# Nanobody mutations against a Paenibacillus DUF2071 protein

The target is a DUF2071 domain-containing protein from Paenibacillus.

Target sequence: MKLSELNPHRPWPLPASPWIMSQVWRHVTFLHWAIEPSILAPFIPEDLILDTYQGKAWISYSCLNVYHAKLRFVPPVPGMLSFNQINIRTYVRSAEGKPGVYFLKIGATNRFVTFGCSTFMHLPFVHNNYQLTTAAPAAHQKFGAVHIACAFPEQEVLRCVVTPVSQPYPATAYPLTTWLTERYSMYTDAQHPFPLREQTTPGTSQILICEVTHHPWTLQDADITVESNSLLAPYGFDLSKAPSLVTYTKELKAYIWGFRNISL

Starting nanobody, numbered sequentially along the chain: QVQLQESGGGLVQPGGSLRLSCAASGFTFSDYSMSWVRQAPGEGREWVSSIKARSGRTYYADSVKGRFTIARDNVKNTLYLLMDSLKSDDTAVYYCARIPRSFSGRVSWGQGTQVTVSS

Folding the sequences together gives this model.
């Protein structure tokens, strides 16, 4: 199967340049909250448009294990990168209307990945402790639970148990799950500070786009028990209430392109 | 060091007005979007209003829209909240907040100023 045939729902062609990295995403748990757009809009770069579904913005946690991260033109290295990652993201589009995701924060358990992605890819990676444990189904459950325990250096935590409860279905079976998951562009602001201090020129913004393609999402509905969720408390968001939607995906392969300036 | 110092709080009757100020130092004020957030006793923090760095575009919670006005003075490095038609439900500690350019940074908070609306 050609890479261009991987996902028939991708609405624009693949980039002409070659992809640079592939990843397998395992035990992907999405926690989604609908939120008033005006609360979130101040955090979005001015050159991006906050995307909405039926008048609401959405914040999502994407909790996963990255497995077999590979650079395309580099020989495999013994002990291939595998690490746990949590993405805190929202949904945006370019001025031309091209939809994508904007990462508000990314926690990863691999220190070298965190440094490299923050420094060279301008992604908001932070090193964290993240334990992801799968369990066999209990006697009265059809599917095994996923235990998530994530802590950032400033004691922001997520502890929850996610239990898939439905048979697998394509994300495209419902408009909302399509809108939340079938995204093929990642946006970042090259002006965000790294390493430790602000270095900015007033009035300048450099939005970068990274194209991605992946197999179509296959989702399961899931129940959740939240023990603690303070990940966004330092930013004034109260997401302690149950998520609007929780889904689980066992495995998905993705191909990732290099970043380019959106205005070029 | 980022410093945010709120002032202008106090006791006011329902229907009254107050102007809150937030003096900012230790960073380039004009580069940052700013917010007001309030916290009533025994409750979580509630977002009130924000103003963007470059565009100056303003945003308001539905509970204060039409009554409160956020403004900034980039020469004096000061954020303002003009509060009109105050209600008892507006009683809270009001915090000035500097919004980071990404969630890799953190929100910087002031110490807060008390607003009490009581007859």
């Amino acid at each position: 199967m050609k890479l261009s045939e991987l996902n028939p729902h991708r609405p624009w062609p693949l980039p002409a340049s070659p992809w640079i990295m592939s990843q397998v995403w395992r035990h992907v748990t999405f926690l989604h909250w609908a939120i008033e757009p005006s609360i979130l809009a101040p955090f979005i770069p001015e050159d991006l448009i906050l995307d909405t579904y039926q008048g609401k913005a959405w914040i999502s946690y994407s909790c996963l294990n990255v497995y077999h991260a590979k650079l395309r033109f580099v020989p495999p290295v013994p002990g291939m990168l595998s690490f746990n990652q949590i993405n805190i993201r929202t949904y945006v589009r370019s001025a031309e209307g091209k939809p994508g995701v904007y990462f508000l924060k990314i926690g990863a358990t691999n220190r070298f990945v965190t440094f490299g992605c923050s420094t060279f890819m301008h992604l908001p990676f932070v090193h964290n402790n993240y334990q992801l444990t799968t369990a066999a189904p209990a006697a009265h459950q059809k599917f095994g639970a996923v235990h998530i325990a994530c802590a950032f250096p400033e004691q922001e935590v997520l502890r929850c148990v996610v239990t898939p409860v439905s048979q697998p279905y394509p994300a495209t079976a419902y408009p909302l799950t399509t809108w939340l998951t079938e995204r093929y562009s990642m946006y970042t602001d090259a002006q965000h500070p790294f390493p430790l201090r602000e270095q900015t020129t007033p009035g300048t913004s450099q939005i970068l786009i990274c194209e991605v393609t992946h197999h179509p999402w296959t989702l399961q509905d899931a129940d959740i028990t939240v023990e603690s969720n303070s990940l966004l408390a330092p930013y004034g968001f109260d997401l302690s209430k149950a998520p609007s939607l929780v889904t689980y995906t066992k495995e998905l392969k993705a191909y990732i392109w290099g970043f380019r300036n959106i205005s070029l | 060091q980022v410093q945010l110092q709120e002032s202008g709080g106090g006791l006011v009757q329902p229907g009254g007005s107050l102007r809150l100020s937030c003096a900012a130092s230790g960073f380039t004020f004009s580069d940052y979007s700013m917010s007001w957030v309030r916290q009533a006793p025994g409750e979580g923090r509630e977002w009130v209003s924000s103003i963007k760095a470059r565009s100056g575009r303003t945003y308001y919670a539905d509970s204060v829209k039409g009554r409160f006005t956020i403004a900034r003075d980039n020469v004096k490095n000061t954020l303002y909240l003009l509060m009109d038609s105050l209600k008892s439900d507006d009683t809270a500690v009001y915090y000035c907040a500097r919004i980071p350019r990404s969630f890799s940074g953190r929100v910087s908070w002031g110490q807060g100023t008390q607003v009490t609306v009581s007859s």

Everything said here about structures and binding outcomes comes from computed predictions, not from measurements.

## Trial 1: R106G

R106G, in CDR3, leaves predicted affinity about level with the starting nanobody, which serves as the reference until a variant outperforms it. The arginine rests against target E154. Glycine gives up that contact and only grazes target Y235, while the backbone of binder G105 loses its hydrogen bond to that tyrosine. A new bond from the backbone of binder A53 to target E46 may compensate. The reference keeps R106.

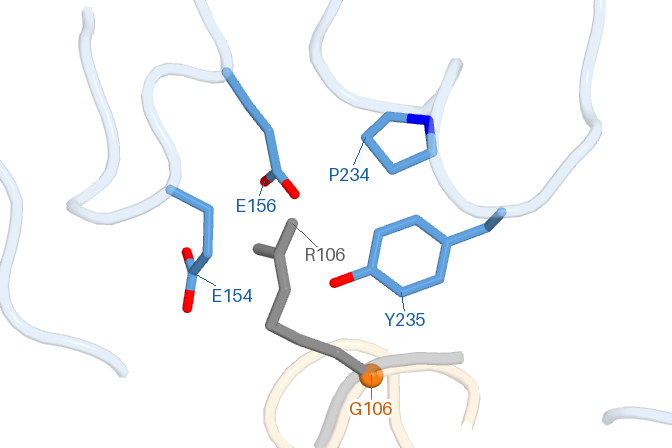
R106G beside target E154, E156, P234 and Y235, with the old side chain in gray, the new residue in orange and target residues in blue. Dashes in these pictures mark polar contacts in a single prediction; the text counts only contacts that most of the models share.

## Trial 2: D31G

The CDR1 mutation D31G makes no appreciable difference to predicted binding. Aspartate only brushes target T200 and P202, so there is probably little to lose when glycine leaves them behind. A backbone hydrogen bond between binder F103 and target L104 also disappears, without evident cost. D31 stays.

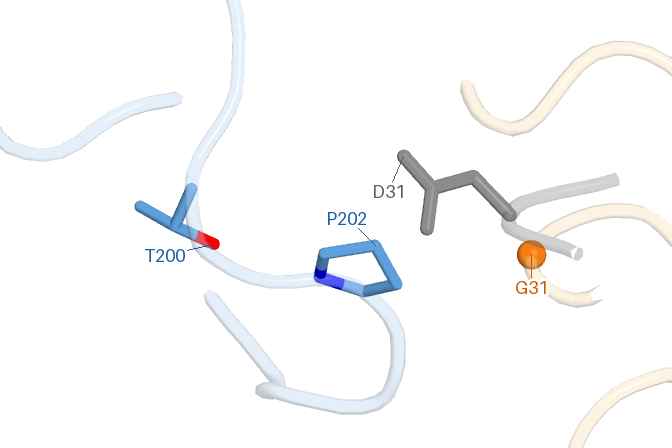
D31G, shown with target T200 and P202.

## Trial 3: P100N

With P100N in CDR3, predicted affinity holds steady. Proline lies against the ring of target Y235, whereas asparagine finds no lasting partner. Nearby, binder R101 gains contact with target D189 and binder S102 with target P124, suggesting that the loop trades one set of interactions for another. The mutation is not carried forward.

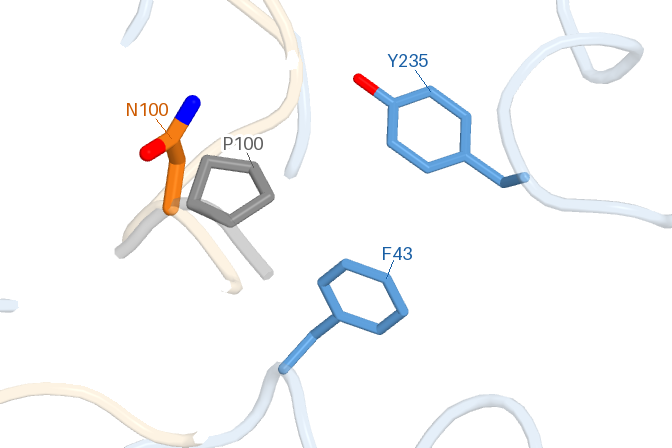
P100N, shown with target F43 and Y235.

## Trial 4: R54Y

R54Y, in CDR2, gives a poorer predicted binder. Arginine forms salt bridges with target E46 and D47, lies against E46 and G203, and hydrogen-bonds to E46 through its backbone. The tyrosine variant cannot be placed reliably on the target, so its contacts are unknown. A rigid, neutral ring plausibly suits this acidic patch less than a flexible, positive side chain does. R54 is retained.

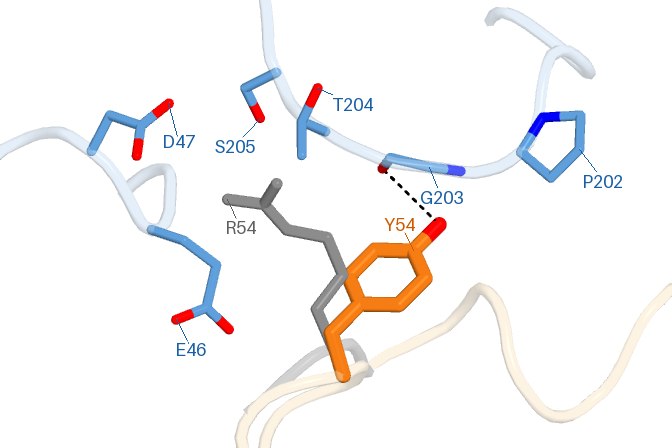
R54Y with target E46, D47 and the stretch from P202 to S205.

## Trial 5: A53P

Predicted affinity rises with A53P in CDR2. Alanine hardly reaches target E46, but proline settles against it. Binder S33 also gains contact with target P42 and a hydrogen bond to its backbone, although binder R106 leaves target E154. Because proline's ring restricts the backbone, it may hold CDR2 in a favorable shape as well as adding contact surface. This variant becomes the reference.

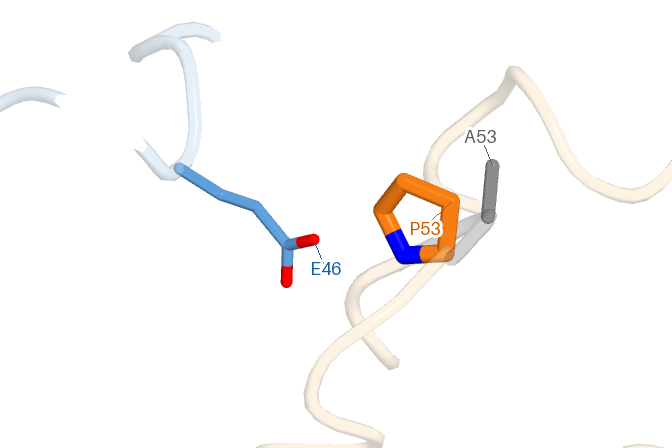
A53P next to target E46.

## Trial 6: F103L

F103L, in CDR3, is about as good a predicted binder as the new reference. Phenylalanine occupies a largely hydrophobic pocket formed by target F43, I88, L104, K105, L232, Y235 and F237. The smaller leucine no longer reaches I88, L232 or F237, but it preserves the backbone hydrogen bonds to target L104 and Y235 and adds one to K105. That bond and the remaining nonpolar contact may offset the loss of the ring. The reference keeps F103.

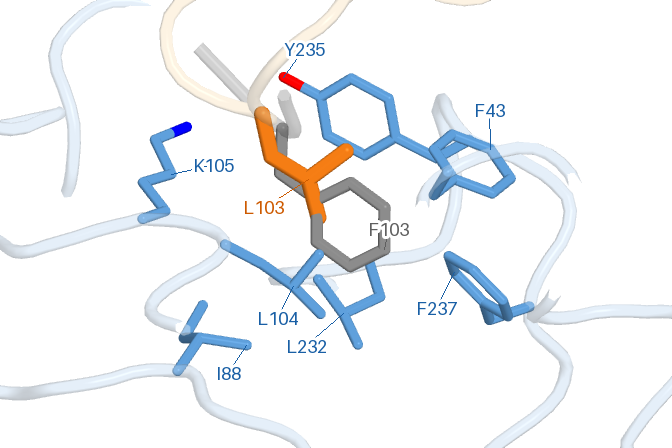
F103L among target F43, I88, L104, K105, L232, Y235 and F237.

## Trial 7: R54N

Predicted affinity falls with R54N in CDR2. Asparagine still touches target E46 and keeps the backbone hydrogen bond to it, but the salt bridges to target E46 and D47 are gone. Renewed contact between binder R106 and target E154 does not make up the difference. As with tyrosine, loss of positive charge is a likely cause, and the mutation is dropped.

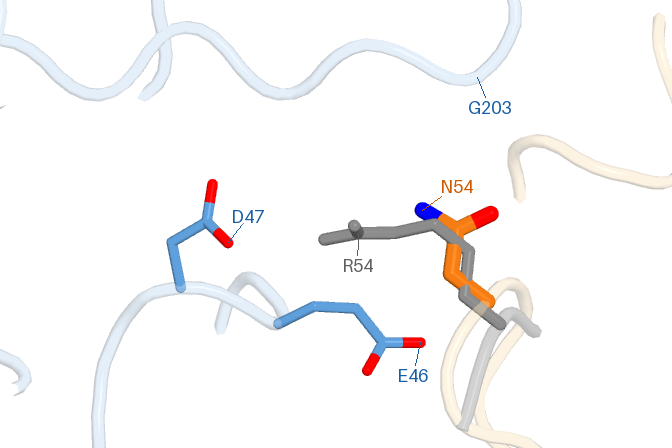
R54N with target E46, D47 and G203.

## Trial 8: Y59T

The CDR2 variant Y59T is a poorer predicted binder. Tyrosine lies across S38 and A41 on a target helix, while threonine only skims S38. The short side chain apparently cannot cover the surface that the broad ring does, so Y59 stays.

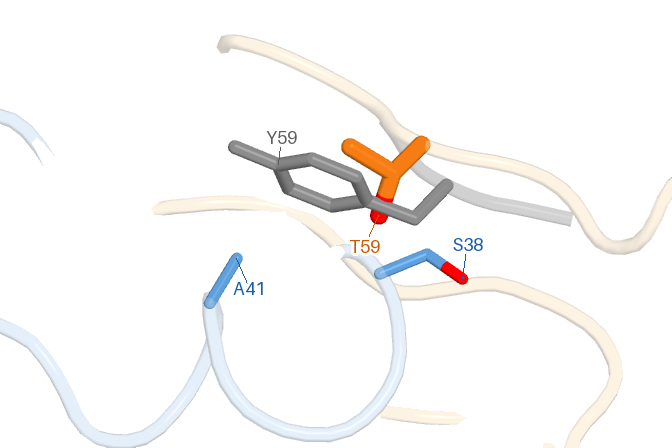
Y59T beside target S38 and A41.

## Trial 9: R54K

R54K leaves predicted affinity essentially unchanged. Lysine maintains the contact and backbone hydrogen bond with target E46 and also touches target G203, though it does not reproduce arginine's salt bridges. Read alongside tyrosine and asparagine, this suggests that a long, positive side chain near the acidic patch matters more than any particular salt bridge. The reference keeps arginine.

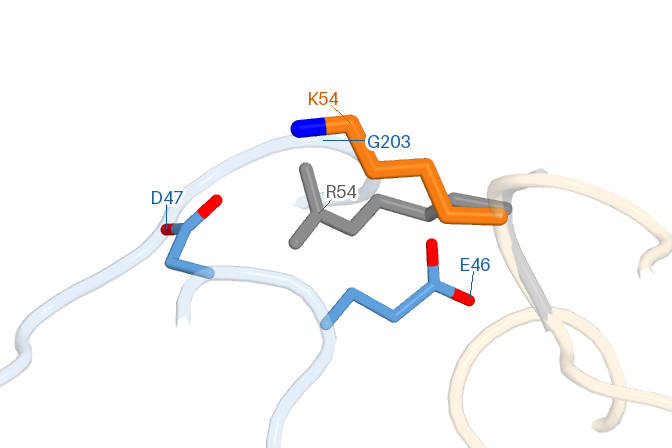
R54K with target E46, D47 and G203.

## Trial 10: S55I

With S55I in CDR2, predicted affinity falls sharply. Serine hydrogen-bonds to target E46 through both its backbone and its hydroxyl, whereas isoleucine makes no stable contact. The effect spreads along the loop: binder K52 and P53 lose touch with E46, and binder R54 loses its backbone bond to it. A bulky, beta-branched side chain probably disrupts the turn that cradles this glutamate. S55 is retained.

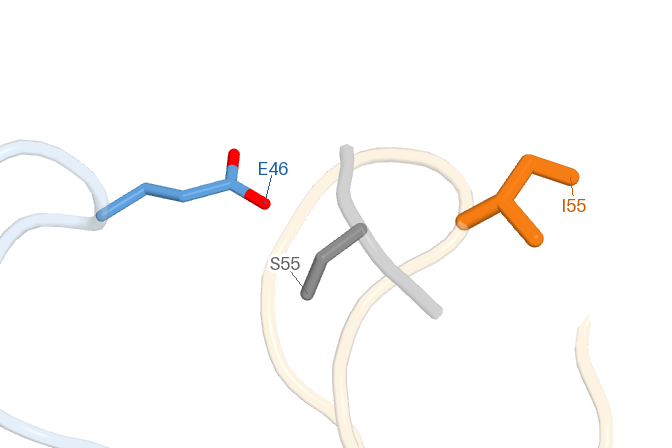
S55I next to target E46.

## Trial 11: Y59R

Y59R makes a far poorer predicted binder. The reference tyrosine covers target S38 and A41, but the arginine variant has no dependable modelled position from which to read contacts. Since both short threonine and long arginine do worse, the helix seems to favor a flat, uncharged ring, and reach alone appears insufficient. The mutation is set aside.

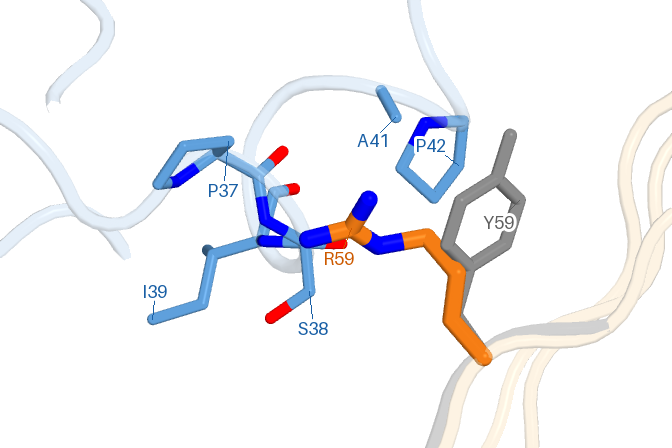
Y59R, with the variant laid onto the earlier design's pose, near target P37, S38, I39, A41 and P42.

## Trial 12: P53K

Predicted affinity falls when CDR2 carries P53K. Lysine does not maintain proline's contact with target E46, and binder S33 loses its contact and hydrogen bond with target P42. These are the interactions that arrived with A53P, which supports the idea that proline helps organize the surrounding loops. P53 stays.

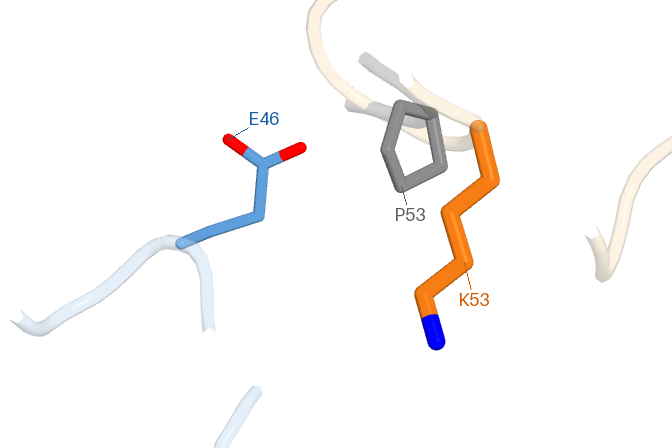
P53K next to target E46.

## Trial 13: S50I

S50I, at the base of CDR2, yields a poorer predicted binder. Both side chains touch target P42, but their neighbors behave differently. Binder S33 lets go of P42, and binder K52 shifts a hydrogen bond from the backbone of target A41 to that of P42. New contacts form between binder Y59 and target P42 and between binder S104 and target P124. The added bulk may push the interface into a less favorable arrangement despite these gains, and S50 is kept.

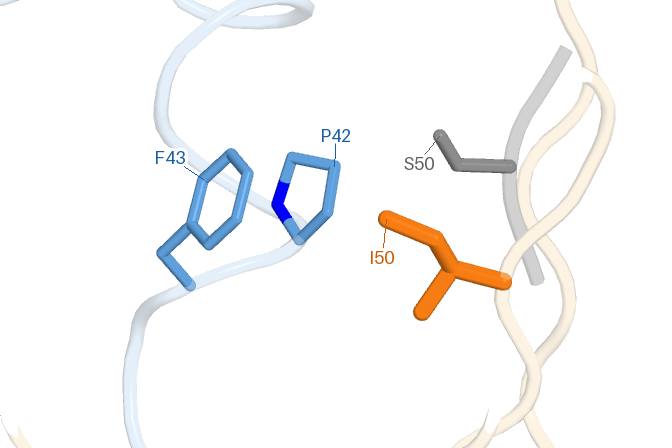
S50I beside target P42 and F43.

## Trial 14: S55R

With S55R, predicted affinity falls. Arginine preserves the backbone hydrogen bond to target E46 but loses the one made by serine's hydroxyl, and a new salt bridge between binder R106 and target E156 does not compensate. The penalty is milder than with isoleucine, perhaps because the rest of the loop stays engaged. Both results point to a small hydrogen-bond donor here, even with an acidic partner close by. S55 remains.

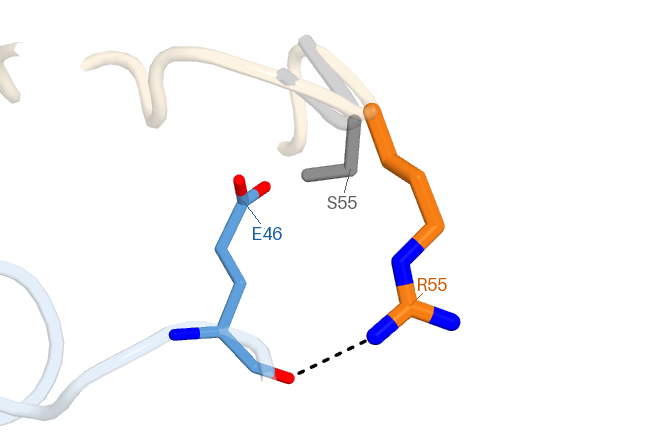
S55R next to target E46.

## Trial 15: G56R

G56R, in CDR2, has little effect on predicted binding. Glycine is only marginally in touch with target E46, and arginine makes no persistent contact. The added charge seems to lie too far from the target to help, and the reference is unchanged.

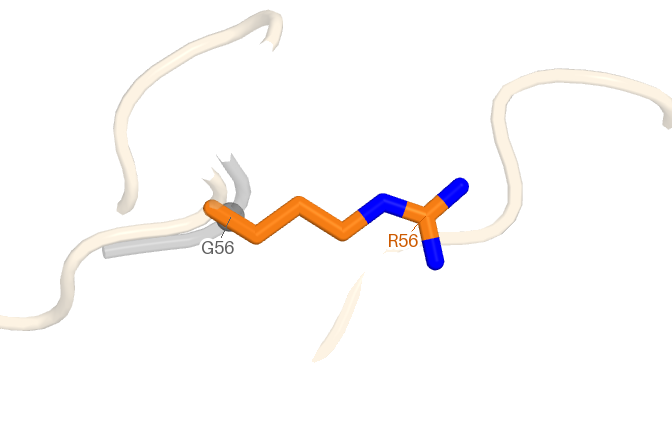
G56R, with no target residue close enough to be drawn.

## Trial 16: V107I

The CDR3 mutation V107I produces a better predicted binder. Valine and isoleucine both rest against target Y235, and binder S104 gains a hydrogen bond to the backbone of target P124. The extra carbon may improve the fit against the ring and subtly reposition the loop, though the contacts do not settle the cause. The reference now carries A53P and V107I.

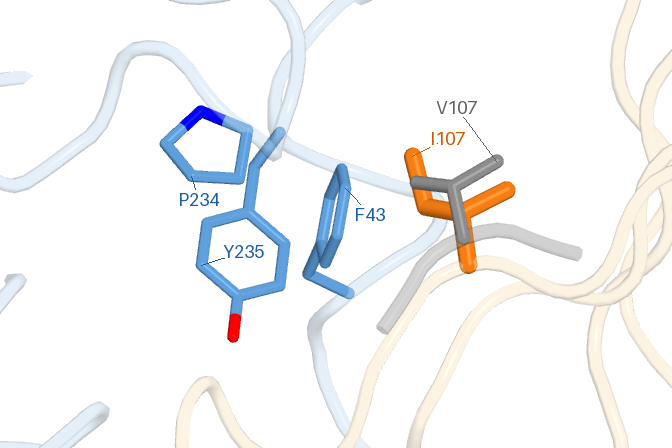
V107I with target F43, P234 and Y235.

## Trial 17: S102G

Predicted affinity rises with S102G in CDR3. Serine only grazes target L104 and P124, whereas the glycine backbone hydrogen-bonds to the backbone of target F43 and to target Y102. Binder R101 loses its own backbone bond to target Y102 but gains contact with target P45 and D189. Binder I107 now reaches target F43, while binder P100 leaves target Y235. With no side chain and greater backbone freedom, glycine probably lets the loop sit closer to the target. The mutation is kept.

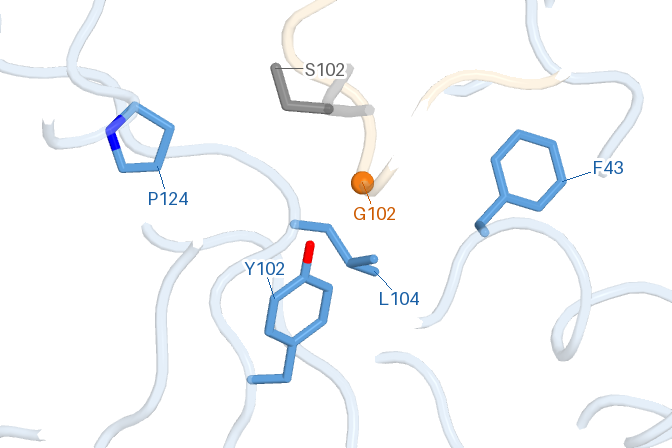
S102G with target F43, Y102, L104 and P124.

## The design with A53P, S102G and V107I

The best design of the series combines A53P, S102G and V107I. It is a far better predicted binder than the starting nanobody, and its interface is modelled with confidence.

Final sequence: QVQLQESGGGLVQPGGSLRLSCAASGFTFSDYSMSWVRQAPGEGREWVSSIKPRSGRTYYADSVKGRFTIARDNVKNTLYLLMDSLKSDDTAVYYCARIPRGFSGRISWGQGTQVTVSS

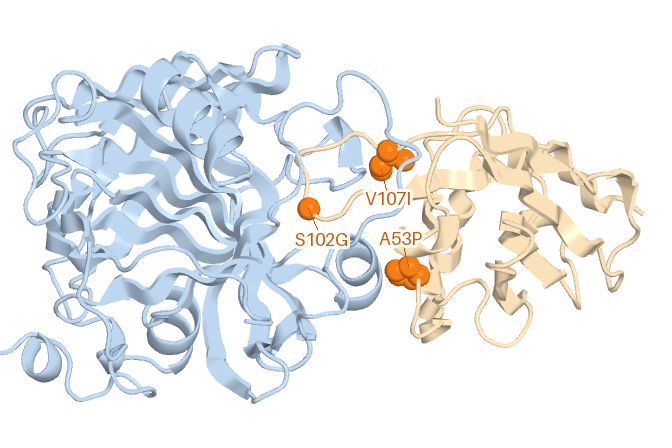
The whole final complex, with the target in pale blue, the binder in pale orange and the side chains that differ from the start as orange spheres.

## What this target wants from a binder

Around target E46, the predictions favor a CDR2 turn with proline at 53, arginine or lysine at 54 and serine at 55. Along the target helix from S38 to F43, they favor tyrosine at binder position 59 and a small residue at 50, with binder S33, W47, K52 and I99 supplying further contacts.

At the hydrophobic surface around target F43 and Y235, the favored CDR3 has glycine at 102 for a close backbone approach, phenylalanine or leucine at 103 for the pocket, and isoleucine at 107. Binder positions 31, 56, 100 and 106 each tolerate the one substitution tried.

The changes to avoid, according to these predictions, lie in CDR2: neutral replacements at 54, bulky side chains at 50 or 55, lysine in place of proline at 53, and loss of the aromatic ring at 59.